Substitutions in a minibinder against an Ignicoccus DUF6884 protein

The target is a DUF6884 domain-containing protein from Ignicoccus.

Target sequence: MNGLVITNCTKRKRSFRGPAKEIYMGSVRNLFRLAEEMGLHCYVLSAKYGLIRCDETIEPYDSYVKDLNEMELIELKEKVRRRCNEVRGPWDLVITNLSSSYAPLLDCEIVTERALIIGTRPPKLSSSQEVAYSFKTLGERNKLLGNVRELLSNLLSS

Starting binder sequence: MPRTMDARLVLYREGGEEYLAIIVTVRDADGQVIRVRNRMRYTPDTTDAEIDRLRLAALRAARR

All structures and binding outcomes here are computed predictions, not measurements.

Problem: What does I34K do to the starting binder?

Solution: It is predicted to be advantageous and becomes the incumbent, the best design so far. Ile34, on the binder's third strand, rests against the target's Tyr133. Lysine also reaches Val131, probably helped by its long, flexible stem. The binder's Arg64 gains a hydrogen bond to the target's Asn154 backbone.

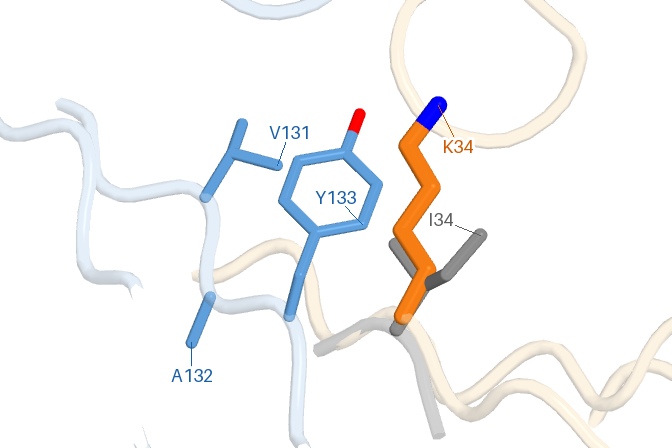
I34K beside the target's Val131, Ala132 and Tyr133, with the old side chain gray, the new one orange and target residues blue. Each close-up shows one of several predicted models, with close polar atoms joined by dashes; some don't hold up in repeat predictions, and the text doesn't count them.

Problem: How does D30R + Q32N fare?

Solution: The pair is predicted to be advantageous and is carried forward. The binder's loop residue Asp30 has no stable contact, whereas arginine forms a salt bridge with the target's Glu150. Position 32 trades a hydrogen bond to the target's Ser134 backbone for packing against Leu144. The charge pairing may explain the gain, but neither substitution is tested alone.

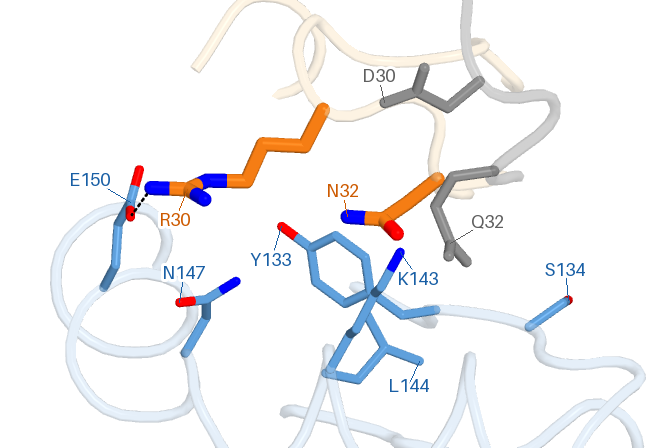
D30R + Q32N near the target's Ser134, Leu144 and Glu150.

Problem: What follows from N38P + R64E?

Solution: This variant is predicted to be severely damaging and is dropped. No reliable binding arrangement emerges. In the incumbent, Asn38 lies against the target's Gln129, and the terminal Arg64 meets Asn154, Ser157 and Ser158. Proline could distort the binding strand, while glutamate reverses the charge at 64.

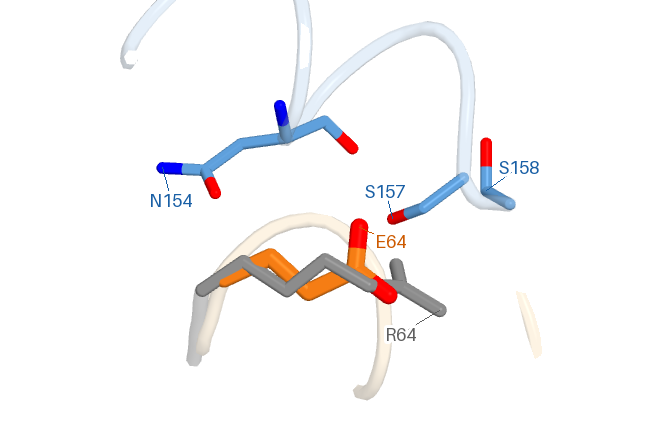
R64E laid onto the incumbent's pose, by the target's Asn154, Ser157 and Ser158.

Problem: What about R30H + V36R + R64H?

Solution: The prediction is heavily damaging, so the incumbent stays. The model cannot place this binder with confidence. Histidines are shorter and mostly uncharged substitutes for the arginines that reach the target's Glu150 and Asn154. Replacing Val36 also puts a bulky charge where a small hydrophobic group meets the target's Val131. Any of these could be responsible.

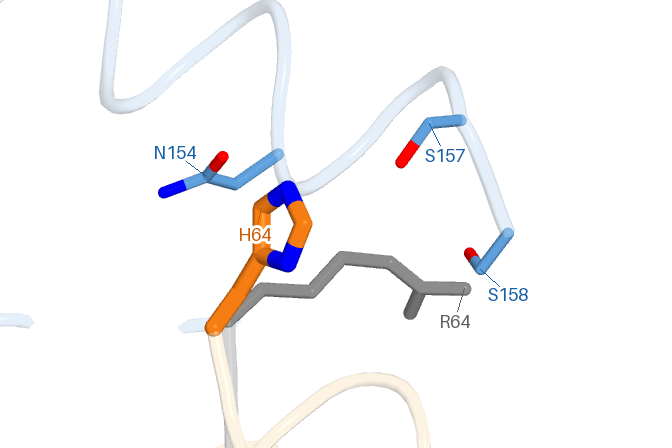
R64H superimposed on the incumbent's pose, near the target's Asn154, Ser157 and Ser158.

Problem: How does the binder respond to D28N + V33A + R37Q?

Solution: The combination is predicted to be very damaging and is discarded. Its placement is uncertain. In the incumbent, Asp28 grazes the target's Tyr133, Val33 pairs backbones with Ser134, and Arg37 hydrogen-bonds to Ser127 while lying against Glu130. Glutamine may lack the reach and charge for that spot, though its share of the loss is unknown.

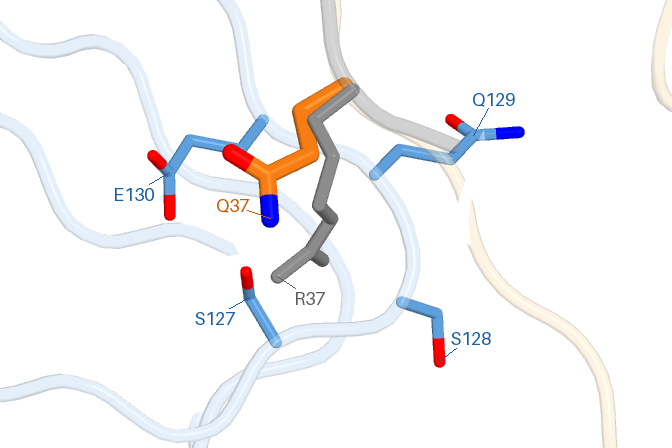
R37Q laid onto the incumbent's pose, beside the target's Ser127 through Glu130.

Problem: What is the effect of G15R?

Solution: It is predicted to be tolerated, with no real change, and is not adopted. The binder's Gly15 sits in a loop without lasting target contact. Arginine only brushes the target's Glu109, Val111 and Ser126, apparently too lightly to matter.

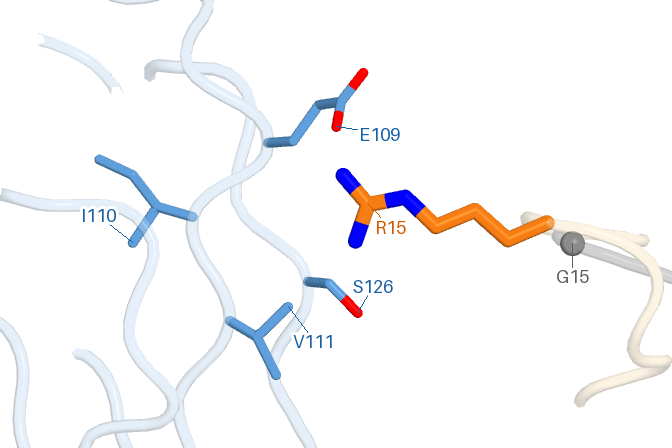
G15R near the target's Glu109, Val111 and Ser126.

Problem: Where does N38F + A61L lead?

Solution: The pair is predicted to be neutral, leaving the incumbent in place. Phe38 meets the target's Gln129, as asparagine does. On the binder's helix, Ala61 makes no steady contact, but leucine reaches the target's Asn154, Leu155 and Ser158. Meanwhile the binder's Arg64 loses its hydrogen bond to Asn154 and its contact with Ser158, perhaps cancelling the benefit.

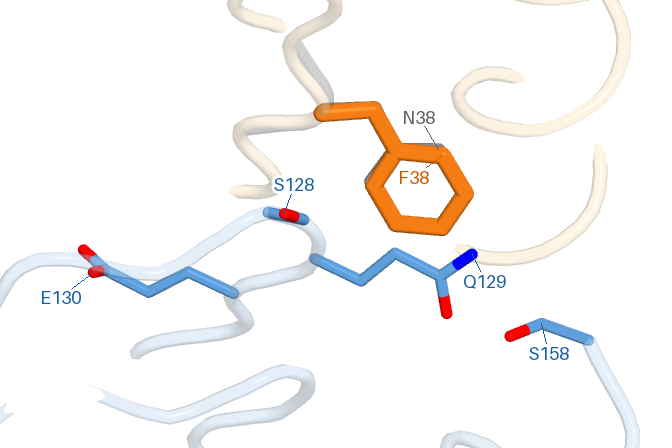
N38F beside the target's Gln129 and Ser158.

Problem: What does R30V + R39M + R64N do?

Solution: It is predicted to be strongly damaging and is rejected. Val30 gives up the salt bridge to the target's Glu150, although its backbone bonds to Lys136. Met39 keeps the backbone pairing with the target's Ser128 but loses arginine's hydrogen bonds to Ser126 and Ser127. Asn64 retains only packing against the target's Asn154. The binder's Glu14 also releases Ser126. These polar losses plausibly outweigh the bonds gained elsewhere.

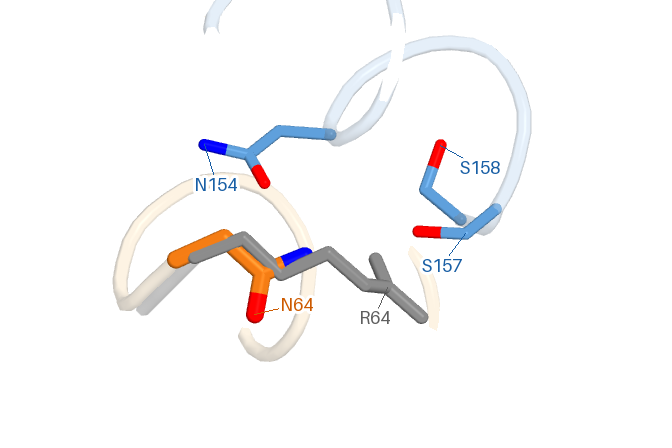
R64N by the target's Asn154, Ser157 and Ser158.

Problem: How does D28Q + V33A compare with the incumbent?

Solution: It is predicted to be damaging and is set aside. Position 28 loses only a faint touch on the target's Tyr133, and Ala33 still pairs with Ser134. Elsewhere, the binder's Glu14, Arg30 and Arg64 lose polar bonds. Alanine favors strands less than valine does, which might loosen the interface, but the local contacts explain little.

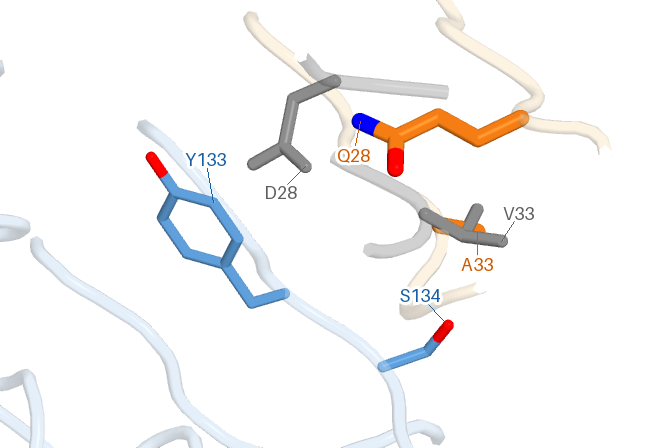
D28Q + V33A near the target's Tyr133 and Ser134.

Problem: What happens with V36L?

Solution: The substitution is predicted to be damaging, and Val36 stays. Both side chains sit against the target's Val131, and the binder's Arg37 even gains a salt bridge to Glu130, so the contacts do not explain the loss. Compact, beta-branched valine may simply fit this strand position better.

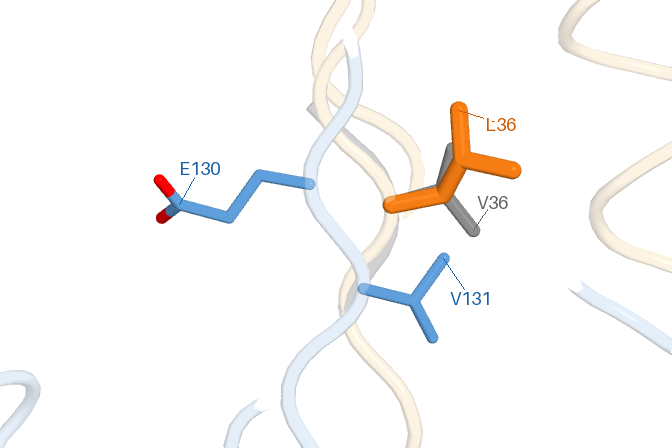
V36L beside the target's Glu130 and Val131.

Problem: What comes of N38F + A61L + R64Q?

Solution: This variant is predicted to be advantageous and becomes the incumbent. Phe38 spans the target's Gln129 and Ser158, and Leu61 nestles against Val131, Asn154 and Leu155, while Gln64 touches only Asn154. The binder's Arg30 switches from the target's Glu150 to Glu140, which Asn32 now also bonds. Since N38F + A61L alone is neutral, R64Q makes the difference in this setting, perhaps by leaving room for the larger hydrophobic groups.

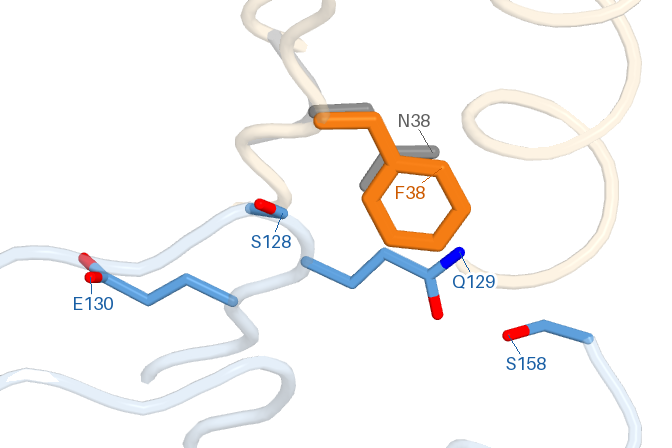
N38F with the target's Ser128, Gln129, Glu130 and Ser158.

Problem: How does E14F + R35K + Q64L turn out?

Solution: The set is predicted to be damaging and is not kept. Phe14 cannot make glutamate's hydrogen bond to the target's Ser126 and finds no replacement. Lys35 preserves the backbone pairing with the target's Ala132, and Leu64 still touches Asn154. The missing bond is a plausible, unproven cause.

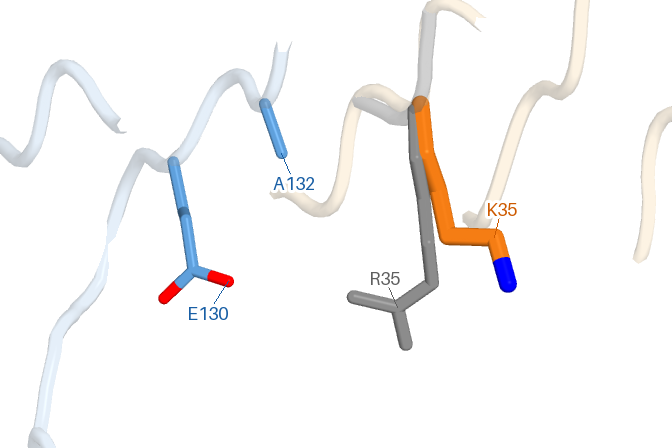
R35K near the target's Glu130 and Ala132.

Problem: What does N32Y + R35E + Q64Y bring?

Solution: The predicted effect is severely damaging, so the incumbent stands. Tyr32 leans on the target's Leu144 instead of bonding to Glu140, and the binder's Arg30 loses Glu140 too. Tyr64 scarcely reaches the target's Asn154. Glu35 keeps its backbone pairing with the target's Ala132, but its negative charge may be repelled by nearby Glu130.

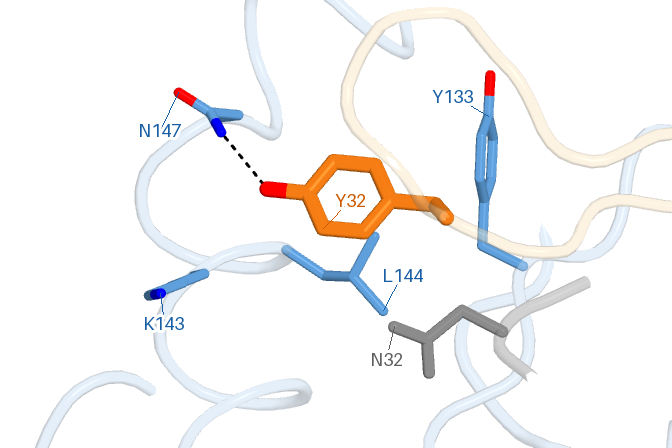
N32Y near the target's Tyr133 and Leu144, with the old binder laid onto the new pose.

Problem: What is the result of F38L + R39W?

Solution: It is predicted to be highly damaging and is dropped. Leu38 touches the target's Gln129 but no longer Ser158. Tryptophan at 39 still bonds to the target's Ser127 backbone, yet loses arginine's bond to Ser126 and the backbone pairing with Ser128. Its rigid ring probably suits this serine-rich loop poorly.

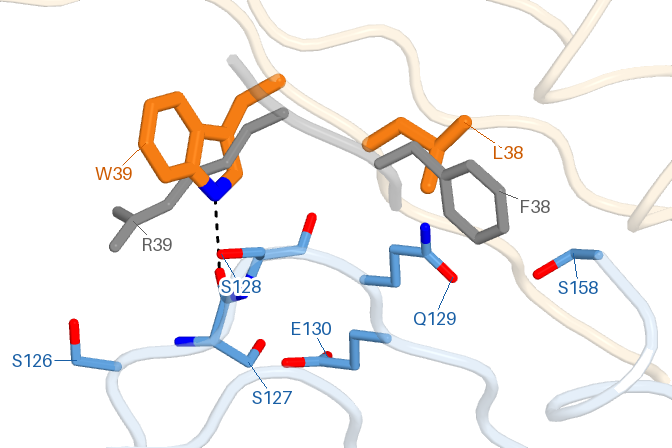
F38L + R39W along the target's Ser126 through Glu130 and Ser158.

Problem: And F38M + R39F?

Solution: This pair is also predicted to be very damaging and is rejected. Met38 likewise misses the target's Ser158. Phe39 keeps the pairing with Ser128, but its ring cannot hydrogen-bond to Ser126 or Ser127. The binder's Glu14 and Arg37 lose their bonds to those serines as well, suggesting an interdependent network.

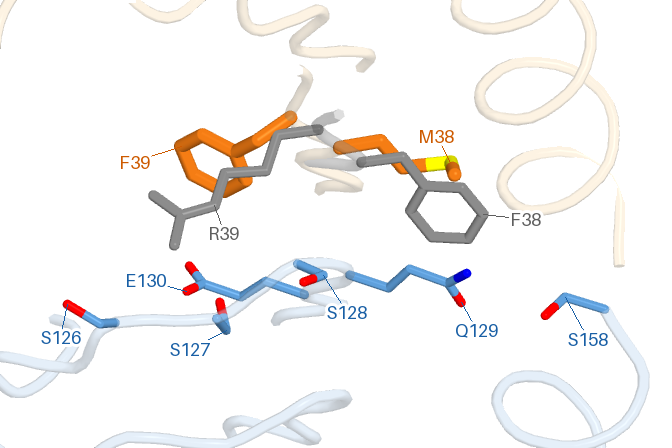
F38M + R39F beside the target's Ser126 through Glu130 and Ser158.

Problem: What does K34F change?

Solution: Alone, it is predicted to be strongly damaging, and Lys34 is retained. The binder shifts to a different pose, with phenylalanine against the target's Glu140, Lys143 and Leu144 instead of Val131 and Tyr133. The original site accepts isoleucine or lysine but may be too tight for a ring.

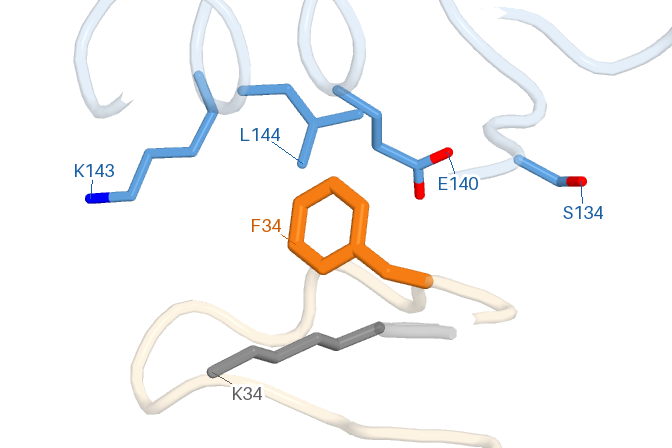
K34F near the target's Glu140, Lys143 and Leu144, with the old binder laid onto the new pose.

Problem: How does V33H + R39L + Q64Y perform?

Solution: It is predicted to be damaging and is not adopted. His33 preserves the hydrogen bonds to the target's Ser134 and adds packing there, while Tyr64 stays against Asn154. Leu39 forfeits the bonds to the target's Ser126 and Ser127, and the binder's Glu14 again lets go, likely outweighing the added packing.

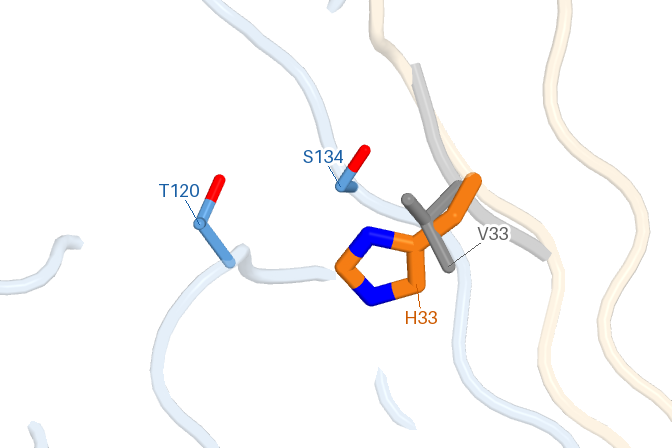
V33H near the target's Thr120 and Ser134.

Problem: What happens under R37F + R39M?

Solution: The pair is predicted to be severely damaging, and the incumbent remains. No dependable pose is found. The replaced arginines supply hydrogen bonds to the target's Ser126 and Ser127 and a salt bridge to Glu130, which these nonpolar side chains presumably cannot make up for.

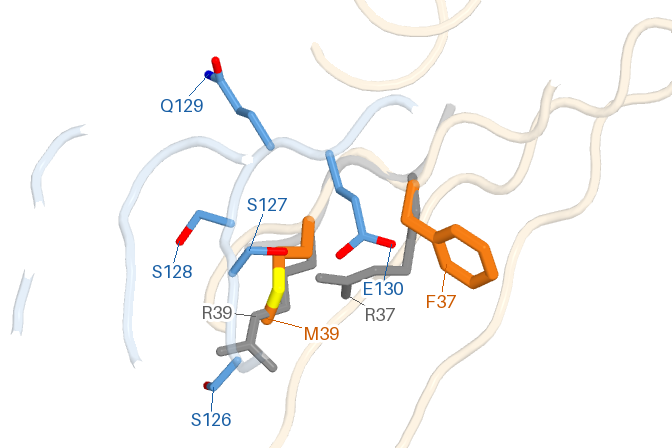
R37F + R39M laid onto the incumbent's pose, by the target's Ser126 through Glu130.

The best design overall carries D30R + Q32N + I34K + N38F + A61L + R64Q. It is predicted to bind far better than the start, with a confidently modelled interface.

Final binder sequence: MPRTMDARLVLYREGGEEYLAIIVTVRDARGNVKRVRFRMRYTPDTTDAEIDRLRLAALRLARQ

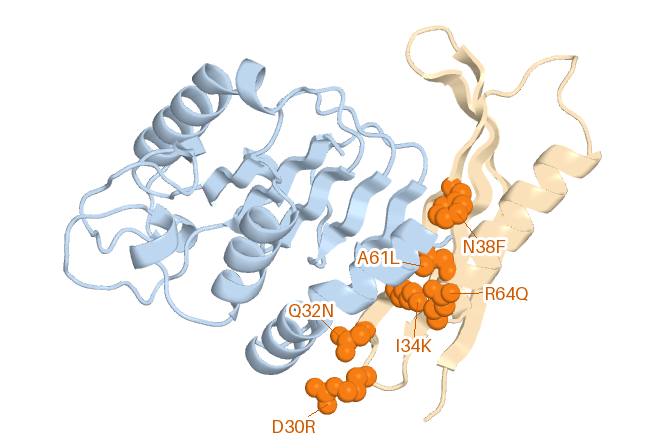
The final complex, with the target pale blue, the binder pale orange and side chains that differ from the start as orange spheres.

The predictions favor a binder strand whose positions 33, 35, 37 and 39 pair backbones with the target's Ser134, Ala132, Glu130 and Ser128. On the binder, they favor Arg37, Arg39 and Glu14 for bonding to the target's serine loop, and Arg30 and Asn32 for its Glu140. Packing is best served by flexible Lys34 and compact Val36 at the target's Val131, with Phe38 at Gln129 and Leu61 at Leu155, accompanied by Gln64.

The clearest things to avoid in the binder are phenylalanine at 34 and leucine at 36, each predicted to be damaging alone. Replacing Arg37 or Arg39, or introducing proline at 38, arginine at 36 or glutamate at 35, also looks unfavorable, though that evidence comes only from combined substitutions.